The target is the NH(3)-dependent NAD(+) synthetase (nadE) of Coprothermobacter proteolyticus: MNTAMEETQRIEQFLRKALVSERKHGYLIGVSGGLDSAVVLKLLVQAVGKENVLGLILPDRDTEKKSTTLARSLLEQEKVPYKVISMTPLLRHLGVYKDMPLFLLPTRGLKESIVRRFYNDYTKKLNKPVFFAQWEEPPTQLPYFYEGIAYYRIKHRVRMATLYYYAEKNDYLLVGCTNLSERLIGFYVKYGDDVCDVAPIAHLYKTEVRQLSEYLSVPEDIRNRPPSPDLIPGITDEYSLGINYETLDQILAGLEEGKTAEDLKQLFPADIVELVINQVKFTQKLEGKPYMLKRA

The starting binder is a 124-residue nanobody: DVQLVESGGGLVQPGGSLRLSCAASGRTFYEYAVGWFRQAPGKEREFIGAISYSGDSTYYAVSEKGRFTISRDNSKNTLYLQMNSLRPEDTAVYYCAAEPGWYDLEDSSEYDYWGQGTLVTVSS

Backbone model:
Amino acid sequence: MNTAMEETQRIEQFLRKALVSERKHGYLIGVSGGLDSAVVLKLLVQAVGKENVLGLILPDRDTEKKSTTLARSLLEQEKVPYKVISMTPLLRHLGVYKDMPLFLLPTRGLKESIVRRFYNDYTKKLNKPVFFAQWEEPPTQLPYFYEGIAYYRIKHRVRMATLYYYAEKNDYLLVGCTNLSERLIGFYVKYGDDVCDVAPIAHLYKTEVRQLSEYLSVPEDIRNRPPSPDLIPGITDEYSLGINYETLDQILAGLEEGKTAEDLKQLFPADIVELVINQVKFTQKLEGKPYMLKRA
Amino acid sequence: DVQLVESGGGLVQPGGSLRLSCAASGRTFYEYAVGWFRQAPGKEREFIGAISYSGDSTYYAVSEKGRFTISRDNSKNTLYLQMNSLRPEDTAVYYCAAEPGWYDLEDSSEYDYWGQGTLVTVSS
Repeated sequence: MNTAMEETQRIEQFLRKALVSERKHGYLIGVSGGLDSAVVLKLLVQAVGKENVLGLILPDRDTEKKSTTLARSLLEQEKVPYKVISMTPLLRHLGVYKDMPLFLLPTRGLKESIVRRFYNDYTKKLNKPVFFAQWEEPPTQLPYFYEGIAYYRIKHRVRMATLYYYAEKNDYLLVGCTNLSERLIGFYVKYGDDVCDVAPIAHLYKTEVRQLSEYLSVPEDIRNRPPSPDLIPGITDEYSLGINYETLDQILAGLEEGKTAEDLKQLFPADIVELVINQVKFTQKLEGKPYMLKRA
Repeated sequence: DVQLVESGGGLVQPGGSLRLSCAASGRTFYEYAVGWFRQAPGKEREFIGAISYSGDSTYYAVSEKGRFTISRDNSKNTLYLQMNSLRPEDTAVYYCAAEPGWYDLEDSSEYDYWGQGTLVTVSS
């Protein structure tokens, strides 16, 4: 990564050029109360002005209240217009909340405890963190495994649909907040949070996004939060991955620099290195388009 | 839930001033922007202005620029509409309303909670 100042200027030019190229009037952004969307929001305001940005806060039943509070406070501080639209009625109507019977648990704390117990049990039985196992058929029947996957993924897809509706209503481009770390290991939901018109931080590792957040004066209470999609009670990015971003990004950066698996195993646990390398290879084979026959 | 109660309406002479209050209650009051609307007899509801949840931003309808001022006192859970240089055309029922965001402020359908209104009569 360039210096924070140089990288900020480069991203701002990119954002301005995209508006001109697409003949759009501004950007629509989902603001989660997390680090990545806060960084992108700051970049948008500096690039195109607060009057040309519209924020959406899209909580559901399981969204931590602090996430919504932080998102709202940031948008107010930046003087960006915004809407708060609960996804709960749509998700309830689809039956999503019945797939995982968390509604039977009286408190968020109890929900978090039970969810973490299932994740720990899955990790033990699958012999790898749940994130890496989700694309494999489990060797034994696990309760709520596929329901949990569908539960998590549908929330991103409902968010994506809502974001595009408001982007199109305003003749705006949808900006995505996925970073390079997430892209390389597939830590996104296909046809969900990976869908956007412009992706201004997709070339930056998570740890580099953290460096930008300091330069851009993102509020400390956002910068210090554990990364989380905030979709399932008690589950953060690093809890799901079983790897912290500092370690993950060092492995990913080493691969970018041309280091071999053997080079990386001298610096990091061999099983972690193999998990990351295999996941990067798997992600490279993911396609964003349907299989199609060629015209005869 | 947010409950809103307007007060301070009444009869005033042309050229006079009046301050309306909107008392707000509910555990989520600090999470809402608040707007002021009015409705004259036989007319559509008209947006006057709004203040953001933090109080840092205000927005006024172009037609009301300069005569009306919106403020909020979060320590008292109260919003104010200061109206100066009143005219007979300002005769209406005045409403305060709350919305969770800061978007499309003139669209009354964006507001989730409404007060019952307070009547302002400006007569010569």

The target site combines strand residues (Leu54, Tyr82, Lys83, Val84), helix residues (Lys65, Arg72, Ser73, Glu76, Asn170) and loop residues (Lys79, Pro81). Numbering runs sequentially along each chain, without an antibody scheme.

Every structure and outcome here is a prediction, with no experimental measurement behind it. Each variant makes substitutions in the baseline, the best binder so far. Initially that is the starting nanobody, which has no reliable placement on the target.

## Positions 30 and 103

Q: How does Tyr30Ser/Tyr103Phe affect recognition of the target?

A: Predicted recognition stays just as poor. Shrinking a CDR1 side chain and removing a CDR3 hydroxyl leaves the binder without a dependable pose, so the baseline stands.

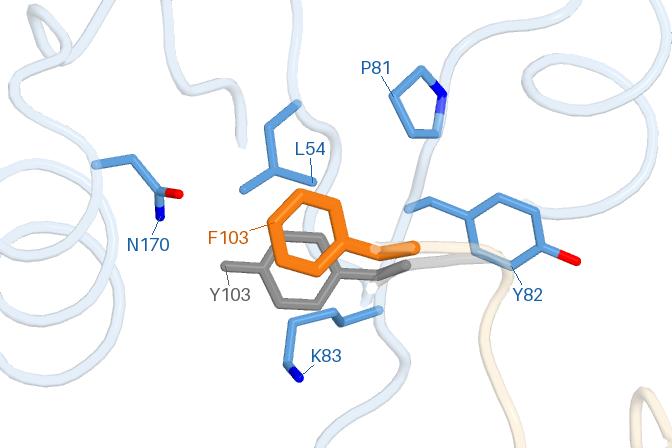
Tyr103Phe, with the old side chain gray, the new one orange, and target Leu54, Pro81, Tyr82, Lys83 and Asn170 blue. Only one of the repeated predictions is pictured each time, with dashes for its possible hydrogen bonds; some don't hold up in repeat predictions, and the text doesn't count them.

## Positions 30 and 53

Q: Does Tyr30Ser/Tyr53Trp strengthen or weaken the complex?

A: Neither, according to the prediction. With a larger aromatic ring in CDR2, the placement remains too uncertain to interpret, and neither substitution is kept.

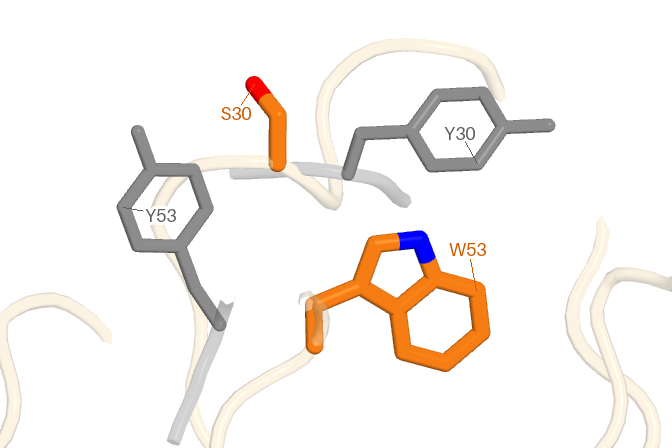
Tyr30Ser/Tyr53Trp, with the old binder overlaid on the new pose.

## Positions 30 and 58

Q: Is Tyr30Ser/Thr58Ile an improvement over the baseline?

A: No, its computed binding is equally poor. This variant makes CDR2 more hydrophobic but still finds no convincing fit, so the starting design stays.

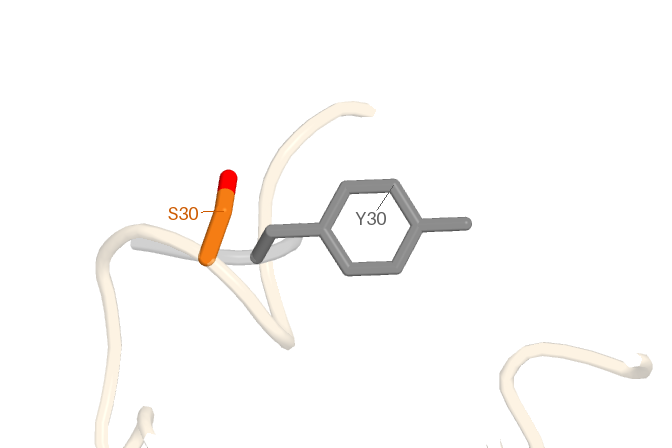
Tyr30Ser, with the old binder superimposed on the new pose.

## Positions 27, 99 and 100

Q: What does Arg27Phe/Glu99Gln/Pro100Glu do to binding?

A: It greatly enhances predicted binding, and this variant becomes the baseline. A defined pose appears, in which CDR3's Glu100 forms a salt bridge with target Arg72, rests against target Val84 and hydrogen-bonds to it backbone to backbone.

Proline lacks both a charge and a backbone NH, so glutamate plausibly suits a strand beside an arginine much better. Binder Phe27 (CDR1) and Gln99 (CDR3) make no lasting target contact, but the substitutions arrive together, so none earns sole credit.

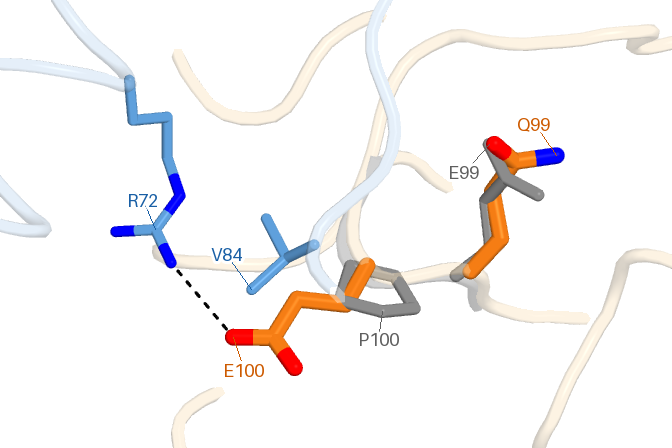
Glu99Gln/Pro100Glu, shown with target Arg72 and Val84.

## Positions 100, 103 and 110

Q: What effect does Glu100Tyr/Tyr103Trp/Glu110Leu have on recognition?

A: Predicted recognition suffers badly, and the baseline stays. In the baseline's CDR3, Glu100 pairs with target Arg72, Glu110 pairs with target Lys83, and Tyr103 lies against target Leu54 and Lys83. The variant has no reliable pose. Losing the acids that complement this basic patch is a likely cause, though the bulkier tryptophan may also fit poorly.

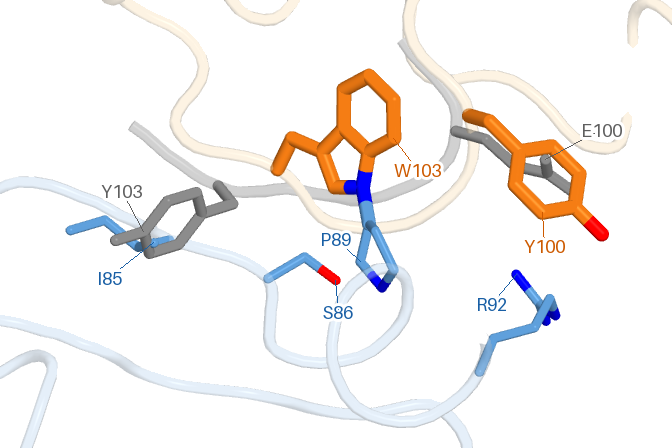
Glu100Tyr/Tyr103Trp with target Ile85, Ser86, Pro89 and Arg92, the old binder overlaid on the new pose.

## Positions 30, 111 and 112

Q: Does Tyr30Asp/Tyr111Trp/Asp112Arg make the complex stronger or weaker?

A: Stronger, as modelled, and all three substitutions carry forward. Binder position 30 in CDR1 and positions 111 and 112 in CDR3 have no persistent target contact before or after, so the contacts do not explain the gain.

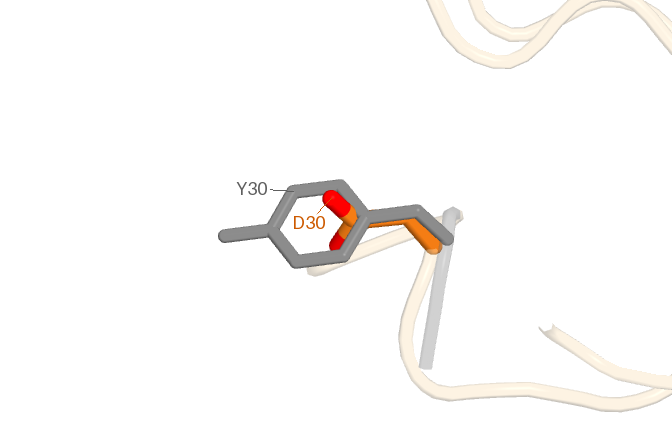
A close view of Tyr30Asp.

## Positions 28, 34 and 111

Q: Does Thr28Asn/Val34Ala/Trp111Phe improve on the baseline?

A: No, predicted binding is on par, and the variant is set aside. In CDR1, Asn28 grazes target Lys65, where threonine had no consistent contact. Binder positions 34 and 111 stay out of the interface. Elsewhere, binder Tyr103 loses its hydrogen bond to target Asn170 at no evident net cost.

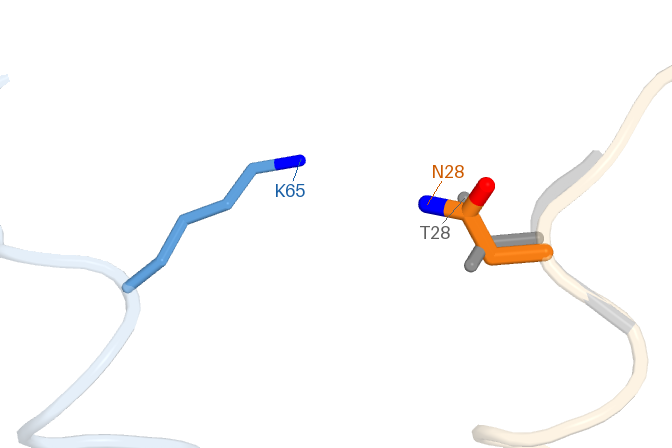
Thr28Asn beside target Lys65.

## Position 28

Q: What does Thr28Asn do on its own?

A: It leaves computed binding essentially unchanged and is not kept. The binder's new amide again brushes target Lys65, apparently too lightly to matter.

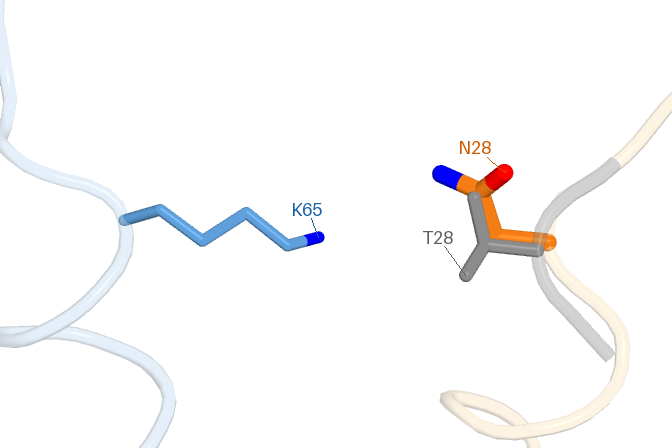
The single substitution Thr28Asn, with target Lys65.

## Position 57

Q: How does recognition respond to Ser57Asp?

A: It is predicted to suffer severely, so the baseline holds. Ser57 in CDR2 only skims target Glu76 and Lys79, yet with aspartate the binder can no longer be placed with confidence. Repulsion from target Glu76 is a reasonable explanation, perhaps outweighing any attraction to the lysine.

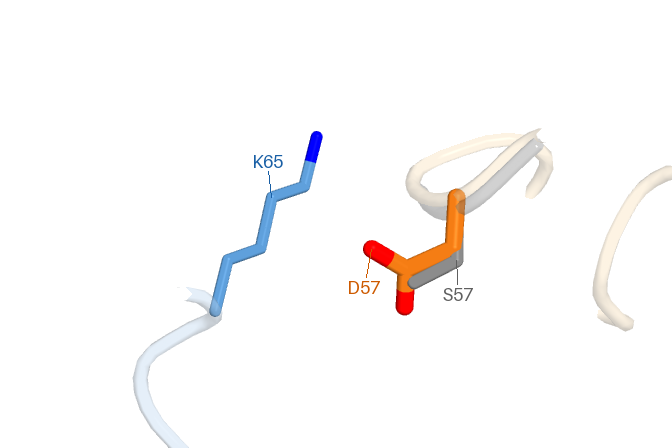
Ser57Asp with target Lys65, the old binder superimposed on the new pose.

## Positions 34 and 56

Q: Does Val34Ala/Asp56Gly strengthen or weaken the complex?

A: It slightly strengthens the modelled complex and becomes the baseline. Asp56 in CDR2 holds a negative charge near target Glu76, whereas glycine is uncharged and makes only glancing contact. Relief of that repulsion may explain the gain. Binder position 34 has no stable target contact either way, but a contribution from alanine cannot be excluded.

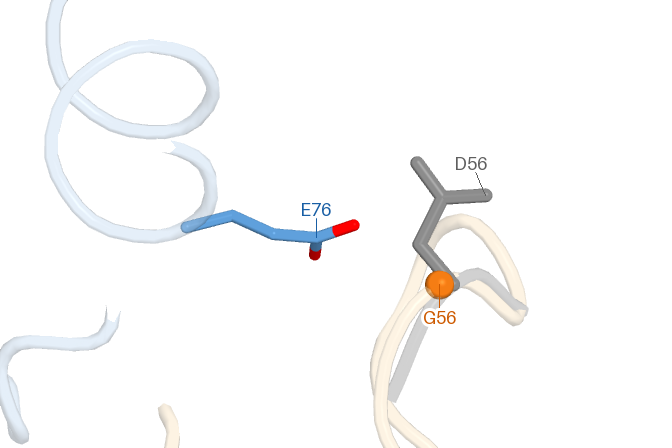
Asp56Gly beside target Glu76.

## Positions 34, 111 and 112

Q: Is Ala34Val/Trp111Phe/Arg112Lys a step up from the baseline?

A: No, expected binding is about level, and nothing carries forward. None of these binder positions engages the target steadily, before or after. Restoring valine without a net penalty hints that Asp56Gly matters more than Val34Ala, although the accompanying substitutions blur the comparison.

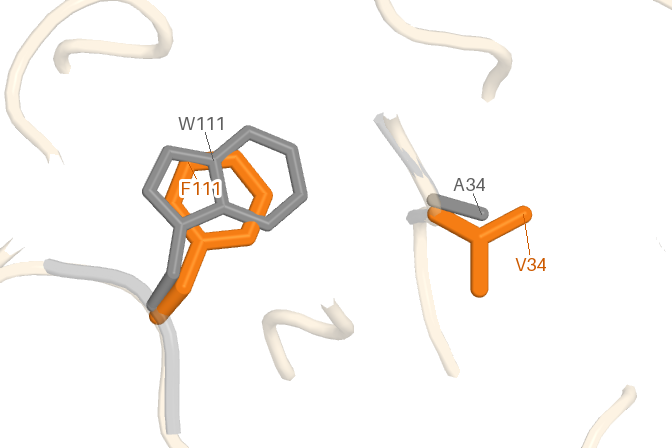
A close view of Ala34Val/Trp111Phe.

## Positions 28 and 111

Q: What happens to binding with Thr28Asn/Trp111Phe?

A: Predicted binding hardly changes, and the baseline remains. Binder Asn28 gains a faint contact with target Lys65, while Phe111, like the tryptophan it replaces, has no steady partner on the target. The hydrogen bond from binder Tyr103 to target Asn170 disappears again, suggesting that it is dispensable.

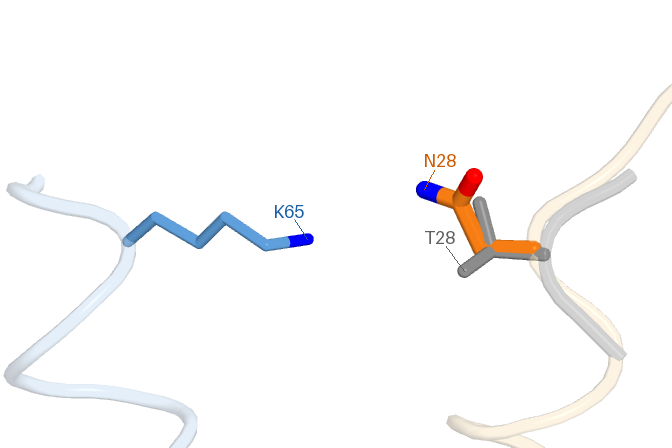
Thr28Asn, drawn with target Lys65.

## Positions 56 and 57

Q: How does Gly56Tyr/Ser57Gln affect recognition?

A: Computed recognition looks much the same, so the pair is not adopted. In the baseline's CDR2, Gly56 just reaches target Glu76, and Ser57 just reaches target Lys79. Tyr56 now nestles against both, while Gln57 hydrogen-bonds to the glutamate and leans on the lysine. Binder Tyr103 meanwhile loses its bond to target Asn170.

Added contact need not mean a better design. Still, larger neutral residues fit here, which points to charge rather than size as the trouble with Ser57Asp.

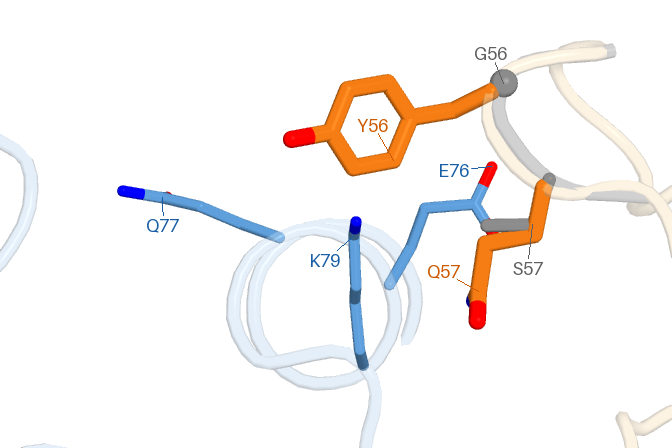
Gly56Tyr/Ser57Gln with target Glu76, Gln77 and Lys79.

## Position 101

Q: Does Gly101Ile tighten or loosen the complex?

A: It is predicted to loosen it greatly, so glycine stays. This CDR3 residue lightly contacts target Tyr82, Lys83 and Val84, and with isoleucine no trustworthy pose remains. Its binder neighbours, Glu100 and Trp102, hydrogen-bond to that strand's backbone, so a branched side chain may crowd the strand or distort the loop.

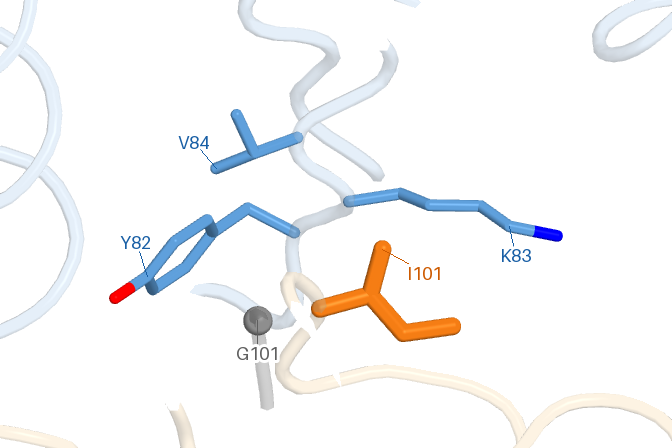
Gly101Ile with target Tyr82, Lys83 and Val84.

## The resulting design

The best design overall is: DVQLVESGGGLVQPGGSLRLSCAASGFTFDEYAAGWFRQAPGKEREFIGAISYSGGSTYYAVSEKGRFTISRDNSKNTLYLQMNSLRPEDTAVYYCAAQEGWYDLEDSSEWRYWGQGTLVTVSS

It carries Arg27Phe/Tyr30Asp/Val34Ala/Asp56Gly/Glu99Gln/Pro100Glu/Tyr111Trp/Asp112Arg. Its predicted binding is far better than the starting nanobody's, with moderate confidence in the interface.

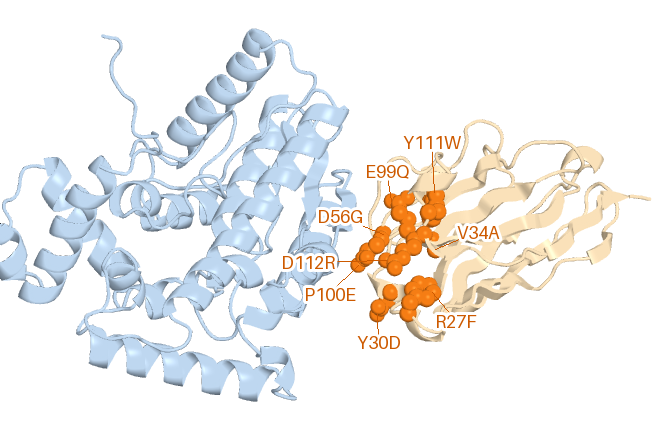
The final complex, with the target pale blue, the binder pale orange and side chains that differ from the start as orange spheres.

## What this target wants

The predictions favor a CDR3 that pairs with the target's strand, with binder Glu100 and Trp102 bonding backbone to backbone with target Val84 and Tyr82, respectively, and glycine between them. Acidic side chains at binder positions 100 and 110 complement target Arg72 and Lys83, while the binder's aromatic Tyr103 covers target Leu54 and Lys83.

In CDR1, Glu31 adds a salt bridge to target Lys65 and contacts target Arg72. Around target Glu76, the predictions favor a neutral CDR2: Ser52 and Ser54 hydrogen-bond to that glutamate, while Tyr53 lies against it and target Arg72 and bonds to the backbone of target Ser73. These roles come from the modelled structure and are not tested individually.

The predictions argue against aspartate at binder position 57 and perhaps 56, a bulky residue at 101, and replacing Glu100, Tyr103 and Glu110 together with more hydrophobic side chains.